# Editing a minibinder against a bleomycin resistance protein

The target is a bleomycin resistance protein from an unclassified *Curtobacterium*, possibly just one domain of it: MTETLEPSLVPELLVADLDQSLEFWCDLCGFGVAYSRPEERFAYIALGSAHLMLEQAGVGRNWITGPLERPLGRGINLQITVPDTAALAQVLGRAGVDLFMQPETRWYGVGADEAGVHQFLVQDPDGYLVRFQSSLGRRPTAG

The starting minibinder: SEAARQAKRMDLVILKFKIHKKIVAHQYDAEKYPEGHPRWLANMKAIKVLEAQHQAVADQIAEVDQ

The two are predicted to dock like this:
């Protein structure tokens, strides 16, 4: 585990149905399972440098700070870089997943330049908000 | 071809996910009724059928991966 893990921060999402979460994150979104502990209903998943832990509520030790009310993860969103946001949005649409925000292209100021992204927002099965984005690179601000 | 295999695999994955969403919807609906209630039983029957379908699609995905 530690010898192959690069990120210092790895979110752990408490989920209602681990199998459904794995279908969403892995089957549809392209994450791979790095390892799992099925008897604990736990999986560690990754897509490039984006690493997540998924743990099913009510099976093992859950660290719960208050009542779990859907959508889960209120106030947080996870920004995850993927190679092709348009292709992913299409897959999710075919799967009947409504997007929280339709795909858009935005250019943001970064010093004297602009950084471009193609992005959309979606909720996973438990309501965790995810911003999938792909970089379009930088360009000088018009001038 | 590998492209055709991956396209077929994605179709199956999408179908499997949609079946699972129906299972979850039936589970939520069943929770509104006590065990043994006619509507609870109807939801359980639907879930049993959908679980078999979900497994059959999972098996097809595994076959594509081989």
């Amino acid at each position: 585990m530690t010898e192959t893990l690069e990120p210092s921060l790895v979110p752990e999402l408490l989920v209602a149905d681990l199998d459904q979460s794995l279908e969403f994150w892995c089957d549809l979104c392209g994450f791979g399972v790095a390892y799992s502990r099925p008897e604990e209903r736990f999986a560690y998943i990754a897509l490039g440098s984006a690493h997540l832990m998924l743990e099913q509520a009510g099976v093992g030790r859950n660290w719960i700070t208050g009542p779990l009310e859907r959508p889960l993860g209120r106030g947080i969103n996870l920004q995850i870089t993927v190679p092709d946001t348009a292709a992913l949005a299409q897959v999710l649409g075919r799967a009947g997943v409504d997007l929280f925000m339709q795909p858009e292209t935005r250019w943001y100021g970064v010093g004297a330049d602009e950084a471009g992204v193609h992005q959309f927002l979606v909720q996973d099965p438990d309501g965790y908000l995810v911003r999938f984005q792909s970089s379009l690179g930088r360009r000088p601000t018009a001038g | 071809s590998e492209a055709a295999r991956q396209a077929k695999r994605m179709d199956l994955v999408i179908l499997k996910f949609k079946i699972h969403k129906k299972i979850v919807a039936h589970q939520y609906d069943a929770e509104k009724y006590p065990e043994g209630h006619p509507r609870w039983l109807a939801n359980m029957k639907a879930i049993k059928v959908l679980e078999a379908q979900h497994q059959a699609v999972a098996d097809q995905i595994a076959e594509v991966d081989q």

All structures here are computed, and every change in binding is a prediction rather than a measurement.

## The middle of helix 1 and its neighbor on helix 2

What does V13I+F17E+K21R do to the binder? It is predicted to bind far worse, with no reliable pose. In the parent sequence, Val13 touches target Asp27, Lys21 hydrogen-bonds to target Gly96's backbone, and Phe17 nestles against target Glu23, Phe24, Leu28, Ala95 and Val97. Putting a charge into that largely hydrophobic patch is a plausible culprit, though untested alone.

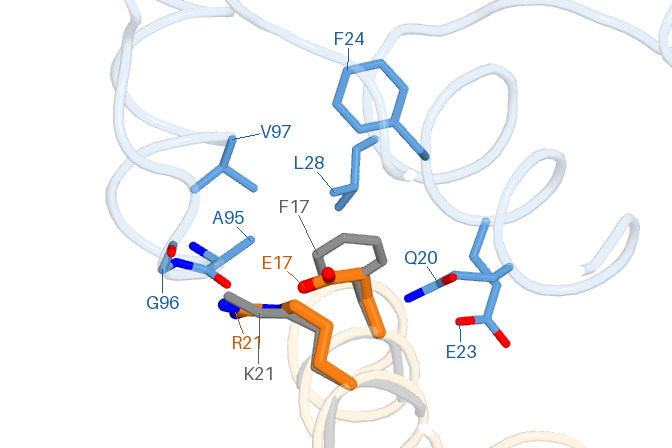
F17E and K21R overlaid on the parent's pose near Phe24, Leu28 and Gly96, with old side chains gray, new ones orange and target residues blue. The close-ups each come from a single predicted structure, whose polar contacts are dashed; the text counts only contacts that most of the models share.

How does I14E+H54N fare? The modelled interaction gets weaker. Binder Glu14 lies against target Arg94 and Ala95, as isoleucine did, while Asn54 on helix 2 hydrogen-bonds to target Gln20 instead of Glu23. The binder shifts: its Arg9 replaces Lys16 in pairing with target Asp27, and its Phe17 leaves target Ala95.

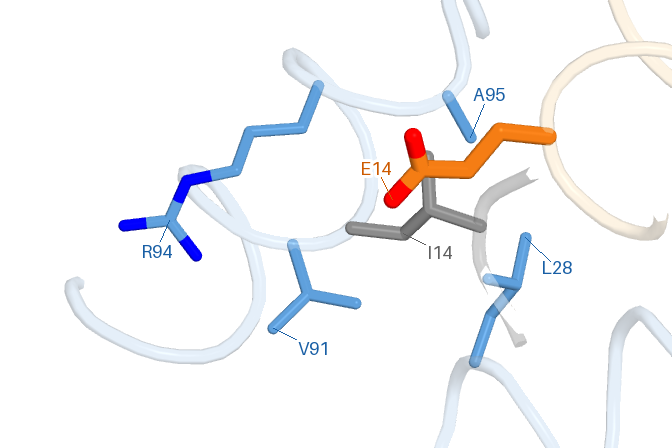
I14E beside target Val91, Arg94 and Ala95.

What about I14Q+F17I? The predicted effect is strongly negative, and the model cannot place the binder with confidence. Glutamine brings polarity to the contact with target Arg94 and Ala95. Isoleucine keeps binder position 17 hydrophobic but may not fill the space the ring occupied.

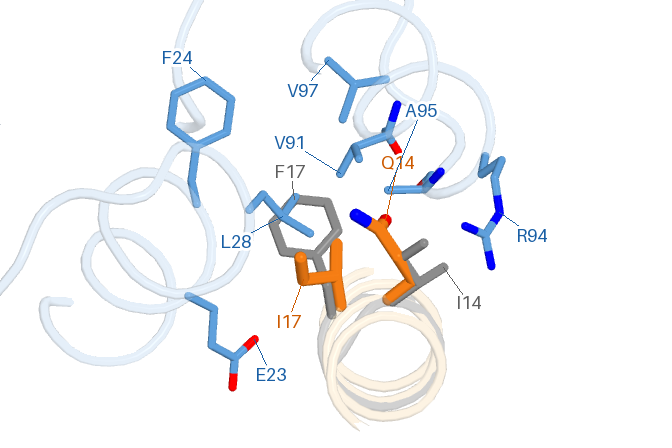
F17I and I14Q overlaid on the parent's pose near target Phe24, Leu28, Arg94 and Ala95.

Does K16E+K18L+V24F help? It is predicted to destabilize the complex severely, leaving no dependable pose. Binder Lys16 forms salt bridges with target Glu23 and Asp27, which glutamate would probably repel. Leucine cannot reproduce Lys18's side-chain hydrogen bond to target Arg94's backbone, and phenylalanine adds bulk where Val24 only grazes target Asp17 and Gln20.

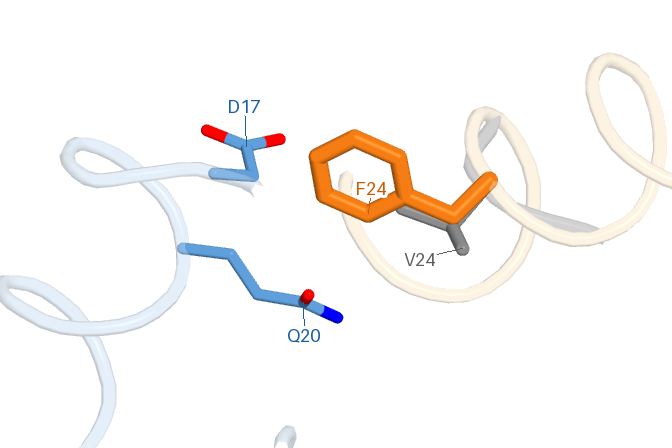
V24F overlaid on the parent's pose beside target Asp17 and Gln20.

What happens with H54I alone? The design is predicted to bind worse. Binder His54's hydrogen bond to target Glu23 goes, and isoleucine finds no lasting contact. Binder Lys16 also loses target Asp27, as it did in the H54N variant, so the histidine may help seat helix 1.

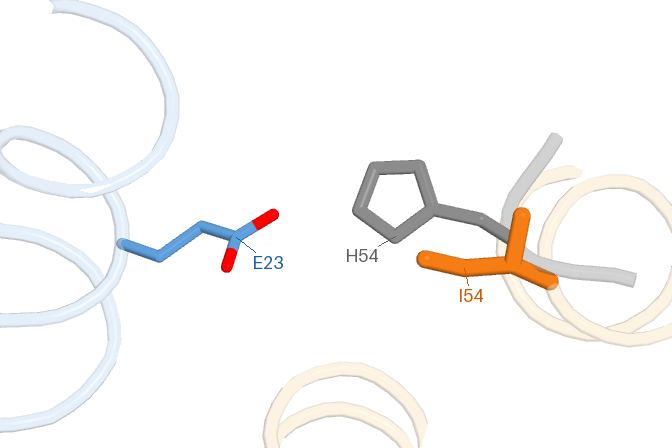
H54I near target Glu23.

And I14E+F17K? The modelled interaction gets much weaker, with no trustworthy pose. Both binder side chains that rest on target Ala95 become charged. Glutamate at 14 still allowed a pose earlier, which points suspicion at the loss of Phe17.

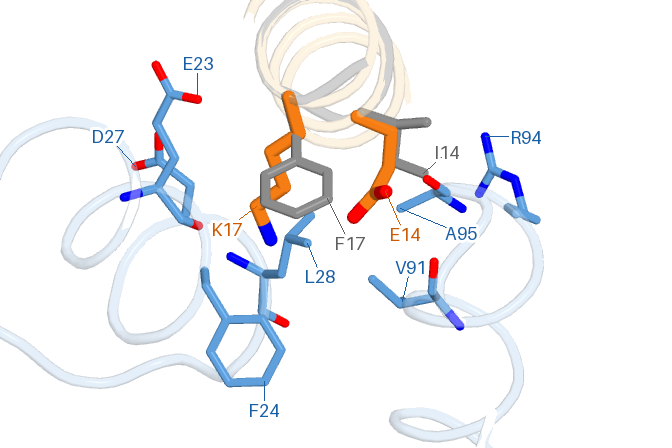
F17K and I14E overlaid on the parent's pose near target Phe24, Leu28, Arg94 and Ala95.

## Helix 1 from position 10 to 21

What comes of V13L? It is predicted to bind better and becomes the parent sequence. Binder Leu13 rests on target Asp27 just as valine did, so the contacts don't explain the gain. Leucine's longer reach or greater preference for helices may contribute.

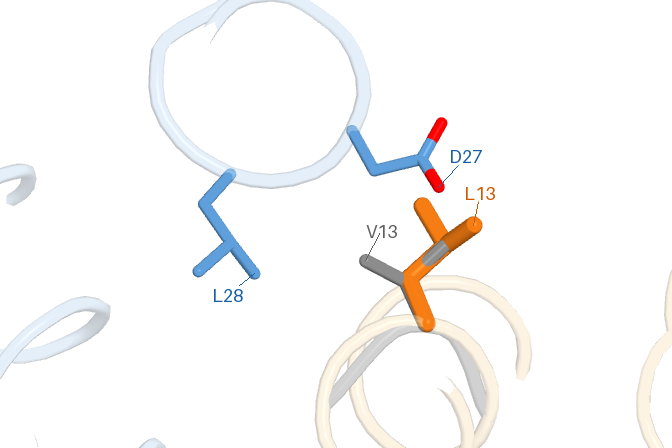
V13L beside target Asp27 and Leu28.

Where does D11P+K16E+K21R lead? The predicted effect is sharply negative, and no convincing pose emerges. Proline removes the acid that pairs with target Arg94 and may distort helix 1. Binder Glu16 again puts a negative charge where lysine met target Glu23 and Asp27.

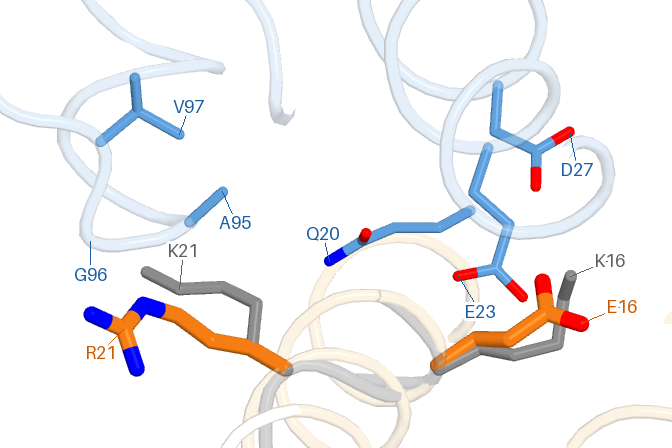
K21R and K16E overlaid on the parent's pose near target Glu23, Asp27 and Gly96.

Does H20M make a difference? Predicted binding is essentially unchanged, and the edit is not kept. Methionine gives up histidine's hydrogen bonds to target Asp17 and Glu23 but still lies against Asp19, Gln20 and Glu23. New contacts may compensate: binder Lys16 and Phe17's backbone engage target Glu23, and binder Val24 settles onto target Asp17.

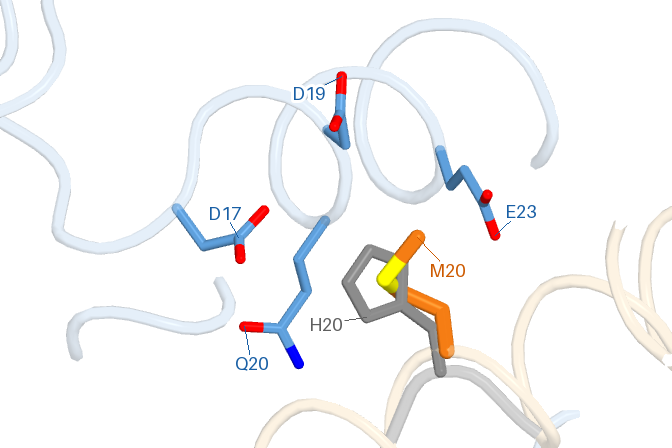
H20M among target Asp17, Asp19, Gln20 and Glu23.

How about M10F+D11N+H20V? The binder is predicted to bind much worse, and its placement becomes uncertain. A rigid ring replaces the methionine on target Val91, and asparagine lacks the charge to pair with target Arg94. Valine may be too short to cover target Asp19, Gln20 and Glu23. Any of these could be responsible.

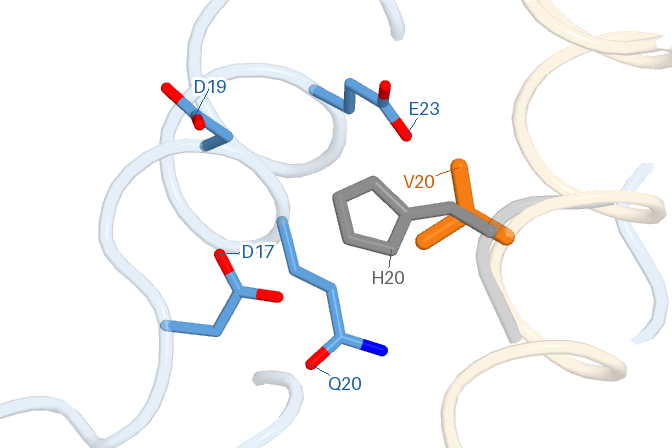
H20V overlaid on the parent's pose near target Asp19, Gln20 and Glu23.

What does I14A+K16H bring? It is predicted to destabilize the complex greatly. Binder Ile14 spans target Val91, Arg94 and Ala95, whereas alanine reaches only Ala95. Binder His16 hydrogen-bonds to target Glu23 but replaces neither of lysine's salt bridges. The pose shifts, and binder Asp11 and Leu13 lose their partners too, suggesting that the replaced side chains help hold the helix in register.

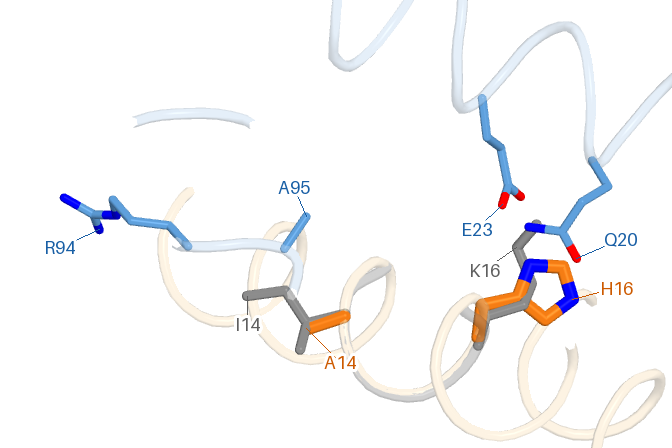
I14A and K16H near target Glu23, Arg94 and Ala95, with the old binder overlaid on the new pose.

## The later turns of helix 1

What is the effect of H20M+Q27K? The modelled interaction gets stronger, and both edits enter the parent sequence. Binder Met20 behaves as before, while Lys27 forms a salt bridge with target Asp17, where glutamine had no stable contact. Since H20M alone was neutral on the same parent, the lysine probably supplies the gain, though it may depend on the methionine.

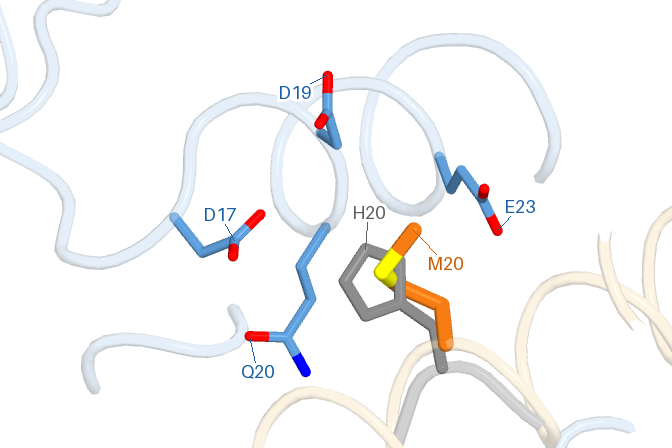
H20M beside target Asp17, Asp19, Gln20 and Glu23.

How does K21R+Y28M+R39K turn out? It is predicted to stabilize the complex, and all three edits carry forward. Binder Arg21 keeps the hydrogen bond to target Gly96's backbone, so K21R probably did not cause the earlier collapses. Met28 leans on target Arg70, replacing tyrosine's hydrogen bond there and its contact with target Ala16. Binder position 39, on helix 2, makes no consistent contact either way. These contacts neither explain the gain nor single out an edit.

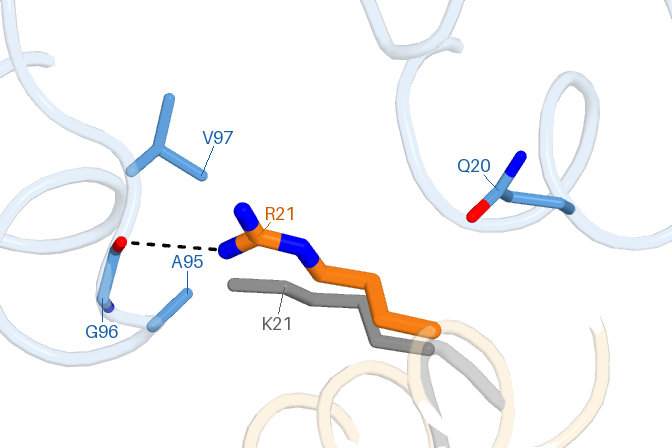
K21R near target Ala95, Gly96 and Val97.

## The polar positions of helix 1

Does D11E matter? The predicted effect is about neutral, so the parent sequence keeps aspartate. The longer glutamate only brushes target Arg94, and binder Met28 loses target Arg70. Neither that salt bridge nor that packing seems essential here.

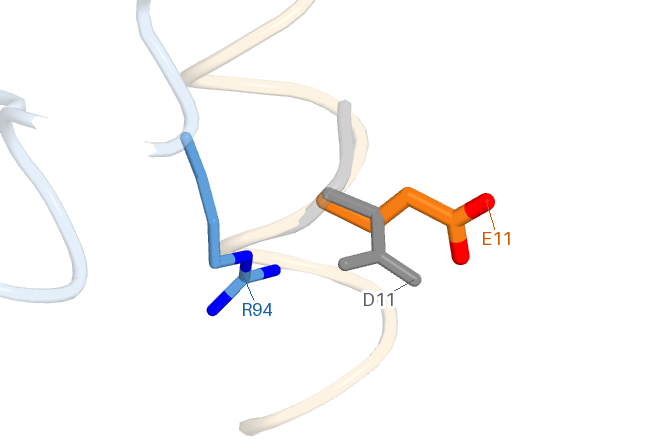
D11E beside target Arg94.

What follows from D11Y+K18N+R21Q? The design is predicted to bind far worse. Binder Tyr11 finds no regular partner, Asn18 just skims target Ala95, and Gln21 hardly meets target Gln20. Gone are the salt bridge to target Arg94 and the hydrogen bonds to the backbone of Arg94 and Gly96. Because D11E shed that bridge harmlessly, shortening the basic side chains at 18 and 21 is the likelier cause.

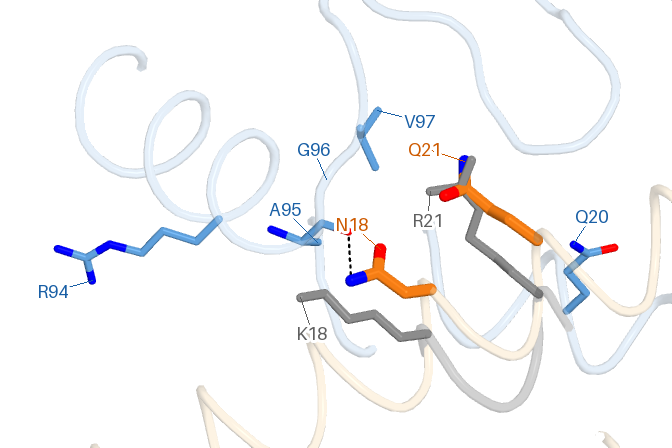
R21Q and K18N near target Gln20, Arg94, Ala95 and Gly96.

What does K16A+M20L+R21H do? The modelled interaction gets far weaker, without a credible pose. Alanine cannot form binder Lys16's salt bridges, histidine may fall short of target Gly96, and branched leucine may fit target Asp19, Gln20 and Glu23 less well than methionine. Their individual shares are unknown.

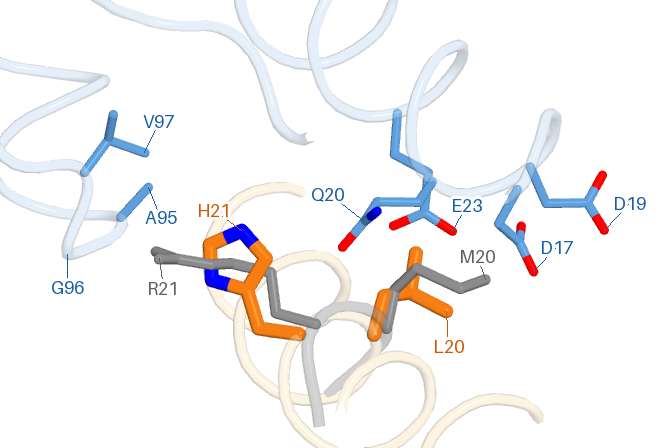
M20L and R21H overlaid on the parent's pose near target Gln20, Glu23 and Gly96.

## What this target wants

The best design carries V13L+H20M+K21R+Q27K+Y28M+R39K. It has a confidently modelled interface and is predicted to bind far better than the start.

Its sequence: SEAARQAKRMDLLILKFKIMRKIVAHKMDAEKYPEGHPKWLANMKAIKVLEAQHQAVADQIAEVDQ

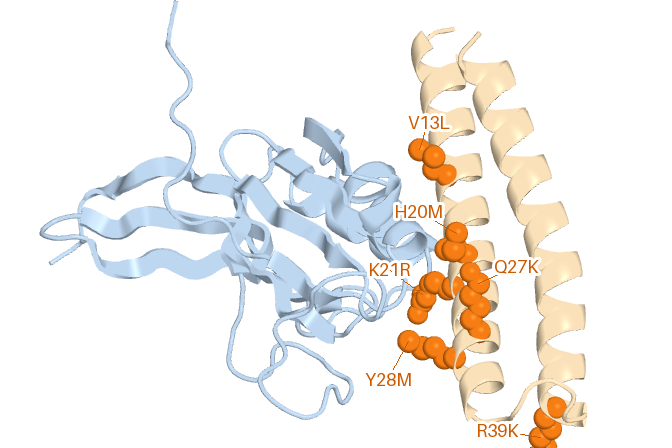
The final complex, with the target pale blue, the binder pale orange and side chains that differ from the start as orange spheres.

The predictions favor a helix with a hydrophobic center. Binder Phe17 sits among target Phe24, Leu28, Ala95 and Val97, with Ile14 and Met10 extending the packing to target Val91. Leucine is preferred to valine at binder position 13.

Around that center, they favor long, basic side chains. Binder Lys16 pairs with target Glu23 and Asp27, and Lys27 with target Asp17. Binder Lys18 and either lysine or arginine at 21 reach the target backbone at Arg94 and Gly96. From helix 2, His54 adds a hydrogen bond to target Glu23. There is some latitude elsewhere on the binder: aspartate or glutamate at 11, and histidine or methionine at 20.

The predictions argue against replacing binder Phe17 or His54, making position 14 small or polar, removing the positive charge at 16, and shortening 18 or 21. Apart from His54, these warnings rest on combined edits, so the cost of each alone remains uncertain.